The target is a bacterial disulfide oxidoreductase, or possibly one domain of it: MNLKEVNMKITADTILEEILTNYPETIPILARYGFYGVSCPAEMWASLKIVAQSRGILLEPLLDDLNRAIGTN

The starting design is an 88-residue minibinder: NAARRFLFGSAEGPALERKVRAWFREFVKARVEREKPPGLHVDDRRVDRLADRYGARLYRDLRKTTSSRETFRAPRRLADEVVRRLLN

Predicted complex (target, then binder):
């Protein structure tokens, strides 16, 4: 298996916990979309799609910004 | 530390301990529900005891860290241990 040591792409199905634990530098990006903290700890295990839907965040712009920040786009 | 505020808000001192333990309980219970095989019954009392034990450990670990990365990694690591003990 040739997985790079560099970033994996964040998708609609990526779990929030994976994003935050692997890329805490994304916190300021989430804040730009009004996402300032985990309101319910169970949300940590939700996909980014579900998190965005529940918070009224547009998924595609968020995905683009997150992937740009982690070096994947 | 930005990770600490993101997870636990502005709580400090005894309020922080209560917040961390309550947060971890819900964090790990959701993880267990996500991971358990369909139809498997998991004893709620056992889940609660492990969540309580590992939540106390989480708080002690977080008091020692200034790192955003470790602040996120510690709950993941401890939840992995709870899942292993409940589901393996």
């Amino acid at each position: 298996m040739n997985l790079k040591e560099v970033n994996m792409k964040i998708t609609a199905d990526t779990i929030l916990e994976e994003i935050l634990t692997n890329y805490p530098e994304t916190i300021p990006i989430l804040a730009r979309y009004g996402f300032y903290g985990v309101s319910c700890p169970a949300e940590m295990w939700a996909s980014l799609k579900i998190v965005a839907q529940s918070r009224g965040i547009l998924l595609e712009p968020l995905l683009d910004d997150l992937n740009r920040a982690i070096g994947t786009n | 530390n930005a990770a600490r505020r993101f997870l636990f808000g502005s709580a400090e001192g005894p309020a922080l301990e209560r917040k961390v333990r309550a947060w971890f309980r819900e964090f790990v219970k959701a993880r267990v529900e996500r991971e358990k095989p369909p139809g498997l019954h998991v004893d709620d009392r056992r889940v609660d005891r492990l969540a309580d034990r590992y939540g106390a450990r989480l708080y002690r670990d977080l008091r020692k860290t200034t790192s955003s990365r470790e602040t996120f990694r510690a709950p993941r690591r401890l939840a992995d241990e709870v899942v292993r003990r409940l589901l393996n």

The site on the target combines a greasy patch around Leu20 and Ile27, a loop from Phe35 to Val38, and a helical stretch bearing Pro41, Ala42, Met44 and Trp45. The binder's first helix lays Phe6 against the patch and loop. Its second helix meets the Pro41 stretch, while its fourth offers Arg69 and Arg76 to the target's acidic Glu25 and Glu17.

Every structure and every effect on binding here is computed rather than measured. Each mutant is built on, and compared with, the best design so far, called the template.

Does the Arg60Glu/Phe72Met/Val82Ala mutant at least match the template? Yes, it is predicted to surpass it, and becomes the new template. Only position 72, in the fourth helix, touches the target. Methionine keeps the old ring's contacts with target Leu20 and Thr21 but gives up Pro24 and Ile27. A flexible chain may fit more comfortably here, though the other mutations could also contribute.

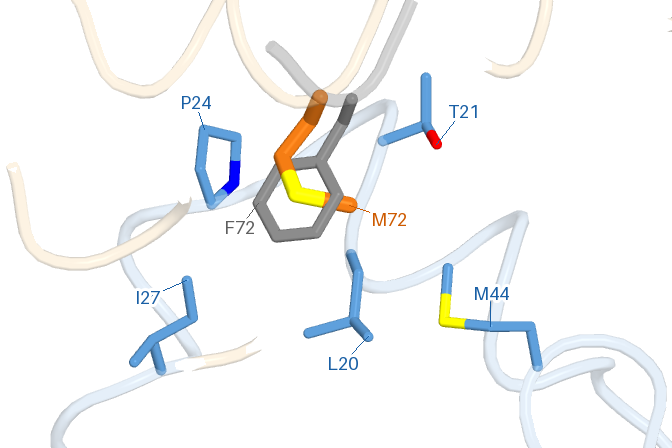
Phe72Met near target Leu20, Thr21, Pro24 and Ile27, with the old side chain gray, the new one orange and target residues blue. Dashes in these pictures mark polar contacts in a single prediction; the text follows the consensus of the predictions, so the two can differ.

What does Phe27Tyr/Ser68Gly/Arg76Met do to binding? It is predicted to impair it severely, leaving no reliable bound structure. In the template, binder Phe27 lies against target Glu17, Met44 and Trp45, and Arg76 forms a salt bridge with Glu17. Adding a hydroxyl to the ring and removing that charge are both plausible costs.

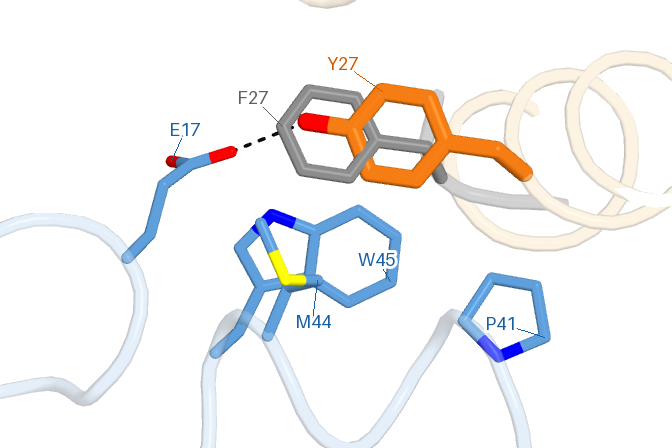
Phe27Tyr beside target Glu17, Pro41, Met44 and Trp45.

What happens to affinity with Met72Ser/Arg73Tyr? Predicted affinity falls sharply. Binder Ser72 hydrogen-bonds to the backbone of target Leu20, and Tyr73 rests on target Thr21, which the arginine only grazed. These gains apparently cannot replace methionine's nonpolar cover of Leu20 and Thr21.

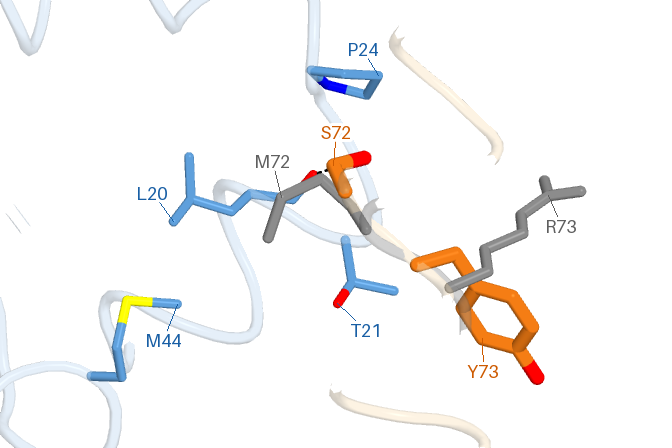
Met72Ser and Arg73Tyr near target Leu20, Thr21 and Pro24.

With Ser10Pro/Asp52Glu/Pro75Phe/Ala79Val, is binding tightened or loosened? Tightened, according to the prediction, and all four mutations are carried forward. None of the old residues held a lasting contact. Now, from the fourth helix, Phe75 reaches target Met44 and Trp45, and Val79 joins it against Trp45. Burying more of these large hydrophobic side chains is the likeliest benefit, and removing a proline may also steady the helix. Binder positions 10 and 52 stay clear of the target.

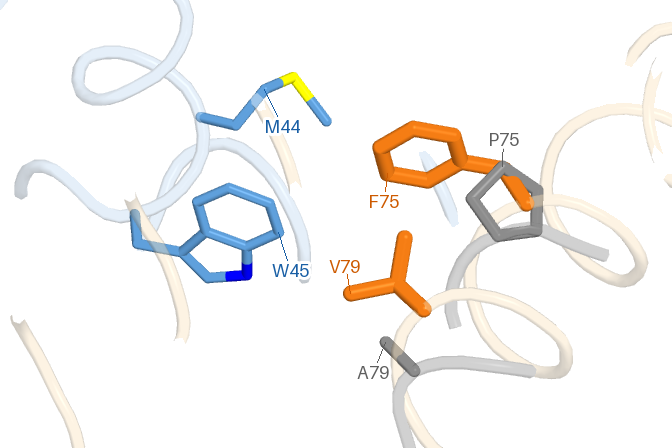
Pro75Phe and Ala79Val beside target Met44 and Trp45.

How does Arg5Val/Phe6Trp/Met72Tyr change binding? It erodes predicted binding badly, and no trustworthy complex emerges. The template's Phe6 nestles among target Leu20, Ile27, Leu30 and the Phe35 to Val38 loop. Tryptophan may be too big for that pocket, although tyrosine also adds bulk at binder position 72.

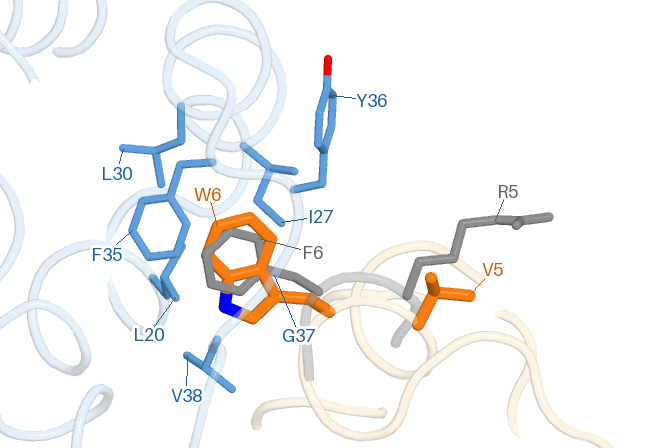
Phe6Trp and Arg5Val near target Leu20, Ile27 and the Phe35 to Val38 loop.

Is Ala2Glu/Trp23Phe/Met72Phe/Arg76Lys at least as good as the template? No, it is predicted to fall far short. Binder Phe72 regains target Pro24 and Ile27, but Glu2 draws away from the nonpolar Ile27, and Phe23 loses tryptophan's contact with target Cys40. Lys76 keeps the positive charge without the salt bridge to target Glu17, suggesting that arginine's reach and shape matter.

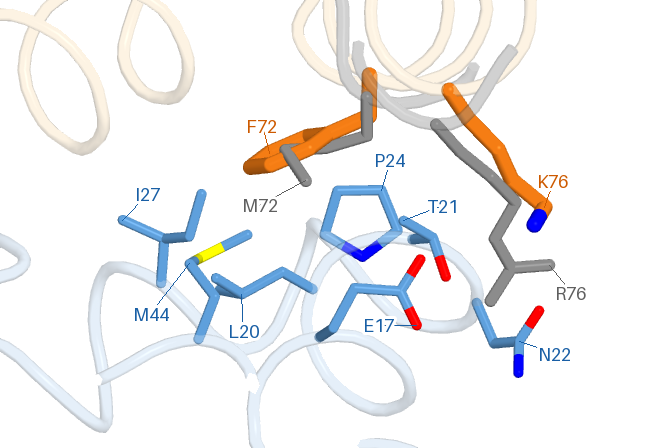
Met72Phe and Arg76Lys near target Glu17, Leu20, Thr21, Pro24 and Ile27.

What is the effect of Ala2Ile/Trp23Lys? Predicted binding improves, and this mutant becomes the template. At the start of the first helix, isoleucine extends alanine's contact with target Ile27 to Pro28. In the second helix, Lys23 trades tryptophan's packing against target Val38, Cys40 and Pro41 for a hydrogen bond to the Val38 backbone. Both make chemical sense, since a loop's exposed carbonyl can welcome a donor, but their shares cannot be separated.

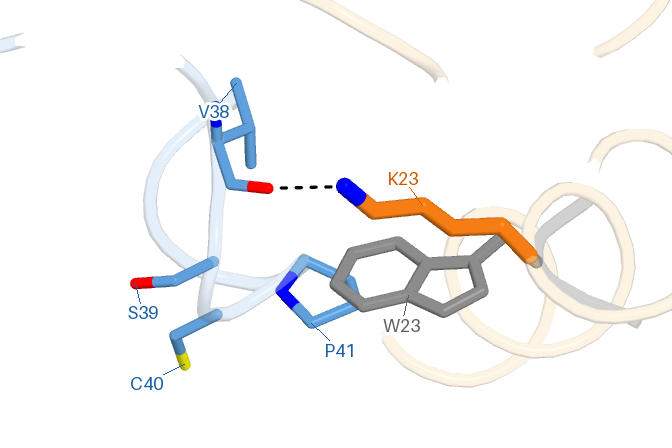
Trp23Lys beside target Val38, Ser39, Cys40 and Pro41.

Where does affinity go with Leu7Met/Lys23Tyr? It is predicted to drop steeply. Binder Met7 touches target Met44 just as leucine did, but Tyr23 gives up the hydrogen bond to target Val38 and finds no stable replacement. Binder Phe27 also slips off target Trp45, so the damage may spread along the second helix.

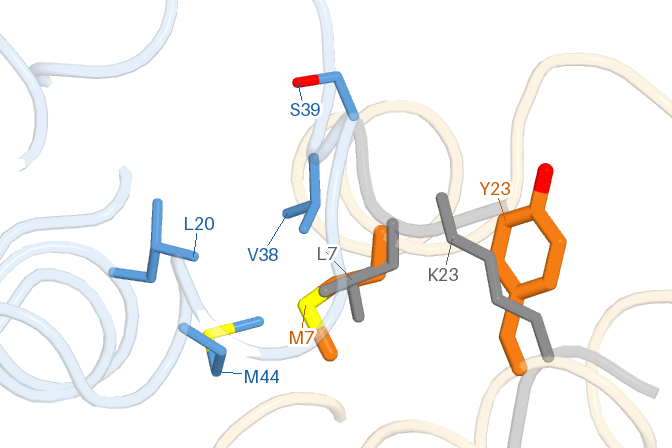
Leu7Met and Lys23Tyr near target Leu20, Val38 and Met44.

Does Leu7Glu/Lys23Val/Ala30Val tighten or loosen binding? It greatly loosens it in the prediction, which settles on no convincing arrangement. Glutamate puts a charge where binder Leu7 met the oily target Met44, and the Val23 side chain cannot donate a hydrogen bond. Either could be responsible, and the part played by binder Val30 is unclear from this mutant.

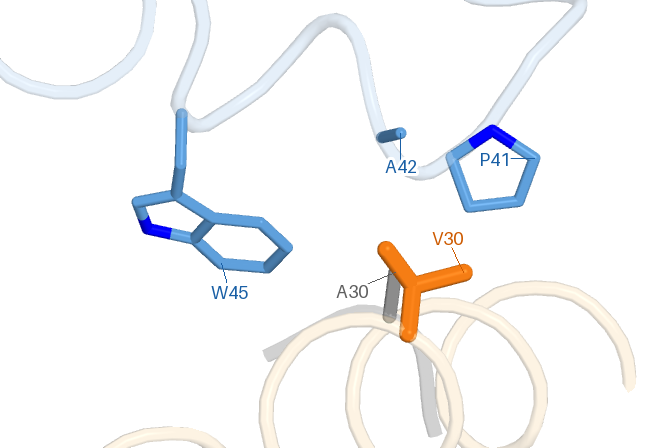
Ala30Val, overlaid on the template's pose, near target Pro41, Ala42 and Trp45.

How does binding respond to Ala3Glu/Phe27Val/Ser68Arg/Arg76Gln? It is predicted to weaken drastically, with no dependable docking. Valine is probably too short to span target Val38, Pro41, Met44 and Trp45 as binder Phe27 does, and glutamine cannot form a salt bridge with target Glu17. Binder positions 3 and 68 had only glancing contacts to lose.

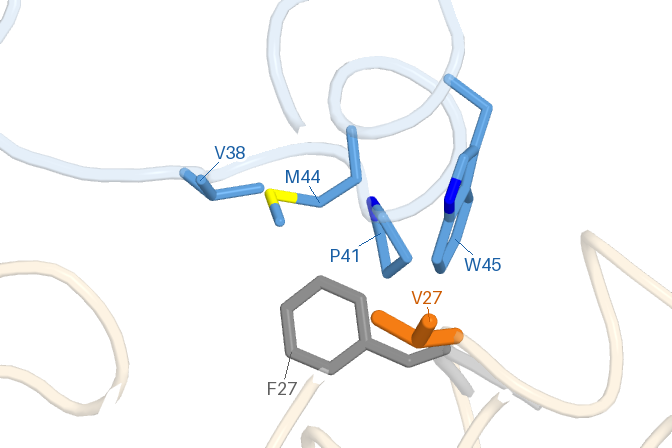
Phe27Val, overlaid on the template's pose, near target Val38, Pro41, Met44 and Trp45.

Does Ile2Met/Ala30Val measure up to the template? Yes, it is predicted to roughly match it, so the template stays. Binder Met2 covers target Ile27 and Pro28 as isoleucine did. Val30 retains target Pro41 and Ala42 and adds Trp45, with no evident net gain. Valine's tolerance here suggests that the previous Ala30Val mutant suffered mainly from its changes at positions 7 and 23.

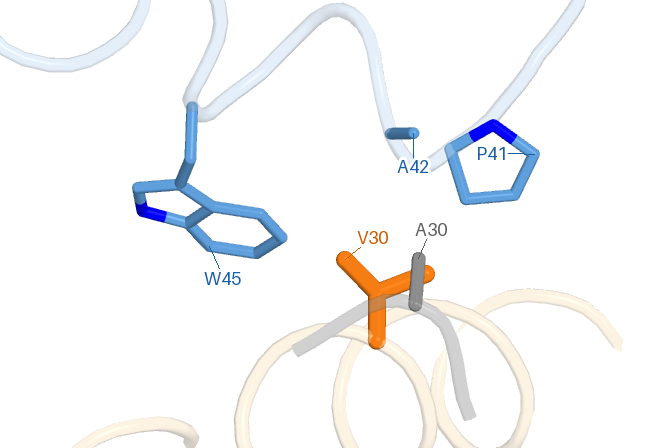
Ala30Val beside target Pro41, Ala42 and Trp45.

What does Leu7Ile/Arg34His/Ser68Trp/Met72His mean for binding? A large predicted loss, with the binder's placement left uncertain. Histidine may be too short to reproduce binder Arg34's hydrogen bond to the target Trp45 backbone, and too polar to replace Met72 against target Leu20. Tryptophan also brings considerable bulk near target Pro24, so no single cause stands out.

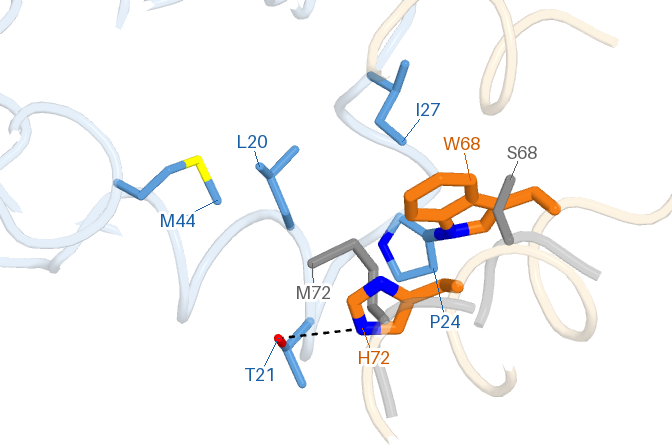
Met72His and Ser68Trp near target Leu20, Thr21, Pro24 and Ile27.

What becomes of affinity under Lys23Phe/Ala30Ser/Arg69Asn? Predicted affinity falls. Binder Phe23 exchanges the backbone hydrogen bond for packing against target Val38, Pro41 and Met44, while Ser30 swaps nonpolar contacts for a hydrogen bond to target Trp45. Asn69 loses both the salt bridge to target Glu25 and the hydrogen bond to the Asn22 backbone, plausibly a substantial part of the cost.

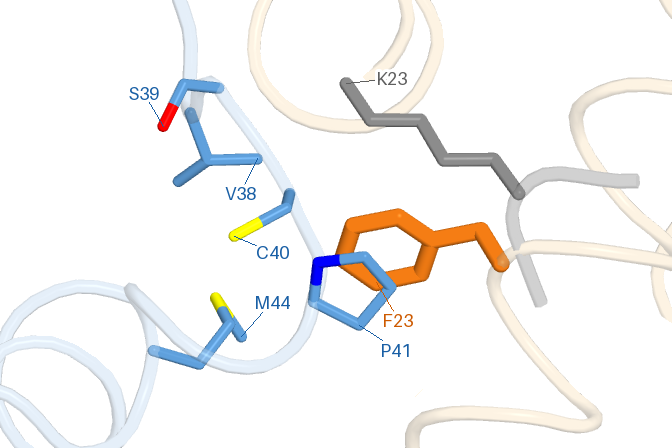
Lys23Phe beside target Val38, Pro41 and Met44.

Is binding tighter or looser with Phe27Tyr/Ser68Glu/Phe75Leu/Arg76Leu? Much looser, by the prediction. Binder Tyr27 keeps phenylalanine's neighbors, and Glu68 leans on target Pro24. The visible losses lie further along the fourth helix, where Leu75 leaves target Trp45 and only skims Met44, and Leu76 touches target Glu17 without offering it a countercharge.

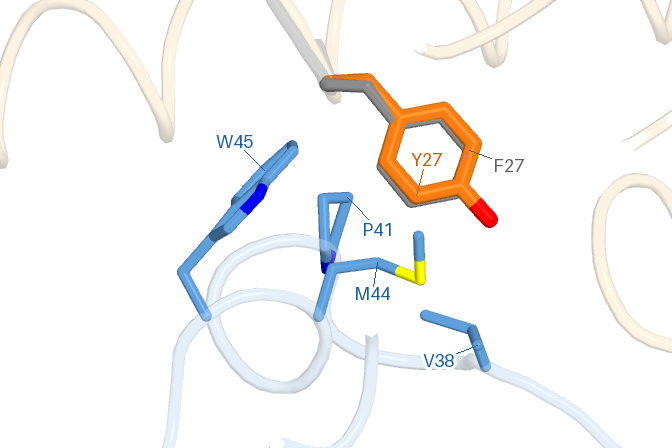
Phe27Tyr among target Val38, Pro41, Met44 and Trp45.

How does Phe27Leu/Phe75Trp alter binding? It is predicted to erode it heavily. The smaller Leu27 lets go of target Val38 and Trp45, while the larger Trp75 keeps only Met44. Binder Phe6 also loses its backbone hydrogen bond to Val38. Both replacements are hydrophobic, so shape appears to matter as well as greasiness.

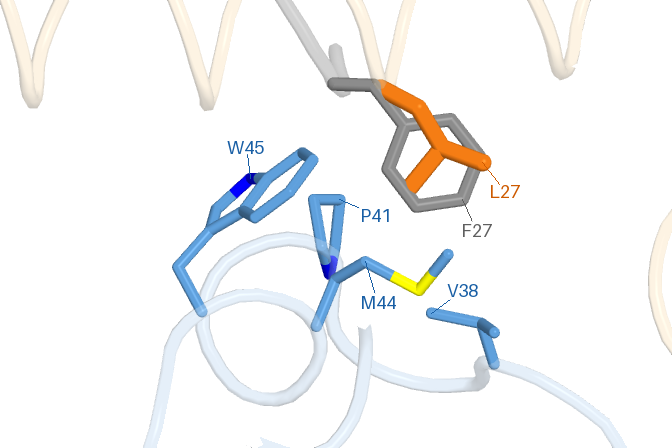
Phe27Leu near target Val38, Pro41, Met44 and Trp45.

Can Ile2Tyr/Phe6Met/Glu26Gln/Arg31Glu equal the template? No, its predicted binding is far weaker. The mutated residues keep most of their partners, although binder Met6 no longer reaches target Leu30. Binder Leu7, Phe27 and Ala30 each shed a contact too. A less completely filled pocket may contribute, but the contacts do not readily explain so large a drop.

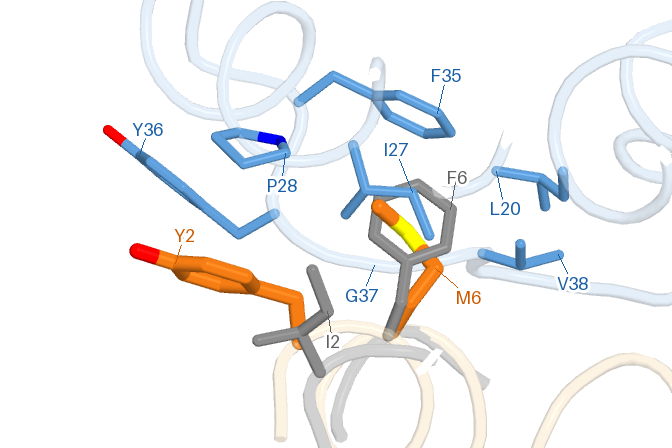
Phe6Met and Ile2Tyr near target Leu20, Ile27, Pro28 and the Phe35 to Val38 loop.

What effect does Ile2Leu/Ala3Val/Phe75Met have? It impairs predicted binding. Binder Leu2 preserves the contacts with target Ile27 and Pro28, and Val3 only brushes the surface. The clearest loss is at binder position 75, where methionine, like leucine before it, abandons target Trp45 and scarcely meets Met44.

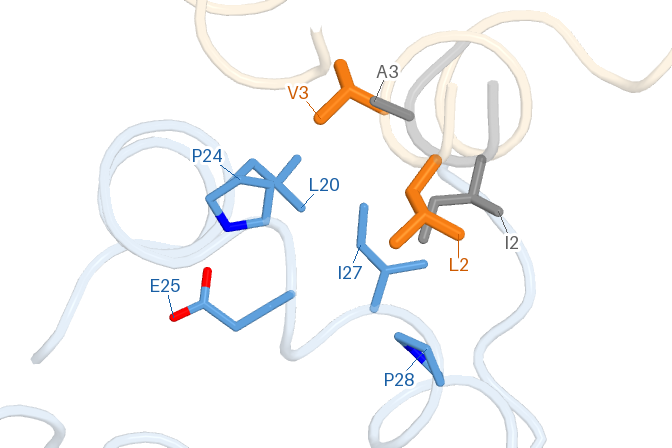
Ile2Leu and Ala3Val near target Leu20, Pro24, Ile27 and Pro28.

What happens to affinity when Glu26Lys/Phe27Leu/Phe75Tyr is introduced? Computed affinity falls a long way. Binder Lys26 retreats from target Pro41, and Leu27 again misses Val38. Tyr75 hydrogen-bonds to target Glu17 but leaves Trp45, as does binder Val79. The hydroxyl may be drawing the ring away from its hydrophobic seat.

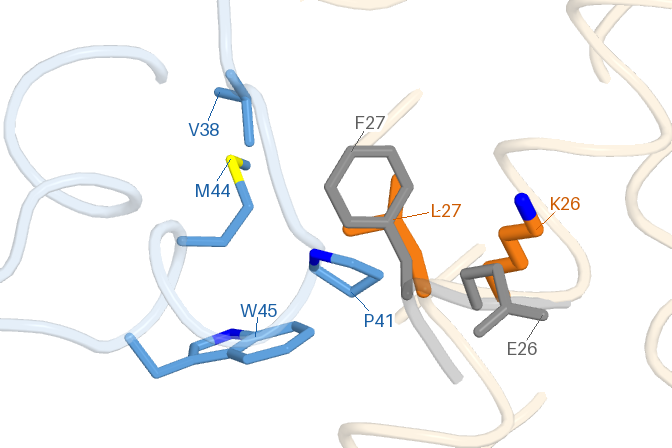
Phe27Leu and Glu26Lys near target Val38, Pro41, Met44 and Trp45.

Does Ile2Tyr/Phe6Ile/Phe27Tyr/Phe75Tyr strengthen or weaken binding? It is predicted to weaken it greatly. Binder Tyr2 adds target Ala31, but Ile6 loses target Leu30, Gly37 and Val38 as packing partners. Tyr27 holds only target Met44, and Tyr75 again turns from Trp45 toward Glu17. The hydrogen bonds from binder Lys23 and Arg34 vanish too, suggesting a broadly poorer fit.

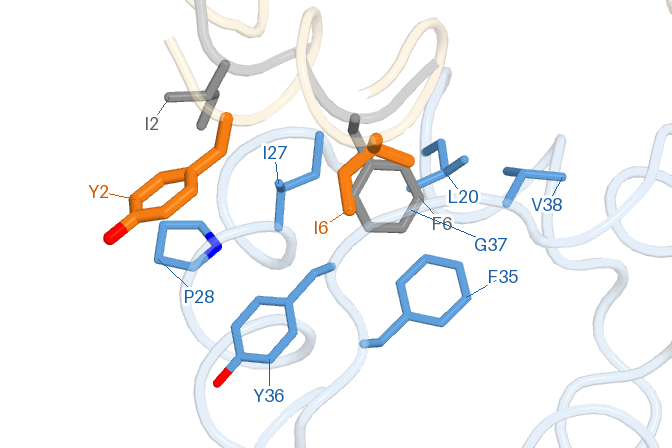
Phe6Ile and Ile2Tyr near target Leu20, Ile27, Pro28 and the Phe35 to Val38 loop.

The best design overall is the template that emerged from Ala2Ile/Trp23Lys, which has a confidently modelled interface and is predicted to bind far better than the start: NIARRFLFGPAEGPALERKVRAKFREFVKARVEREKPPGLHVDDRRVDRLAERYGARLYEDLRKTTSSRETMRAFRRLVDEAVRRLLN

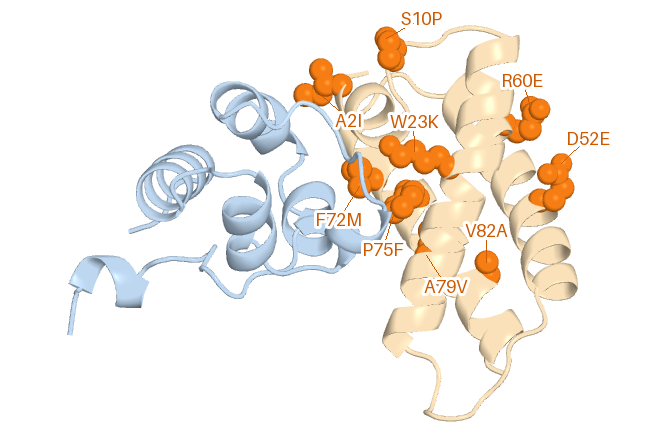
The final complex, with the target pale blue, the binder pale orange and side chains that differ from the start as orange spheres.

The predictions favor three phenylalanines as the heart of the binder's interface. Phe6 fills the pocket between target Leu20, Ile27, Leu30 and the loop, Phe27 spans target Val38 to Trp45, and Phe75 covers target Met44 and Trp45. Around them, nonaromatic hydrophobic residues suit the binder: isoleucine or methionine at 2, leucine at 7, alanine or valine at 30, methionine at 72 and valine at 79. At the polar edges, the models prefer long, positive side chains, with Arg69 and Arg76 pairing with target Glu25 and Glu17, and Lys23 and Arg34 reaching the target backbone at Val38 and Trp45.

Since mutations always came in groups, these preferences are inferences. The predictions argue against resizing the three phenylalanines or swapping in tyrosine, replacing the salt-bridging arginines, and putting charged or polar groups at binder positions 2, 7 and 72, where this target presents largely nonpolar surface.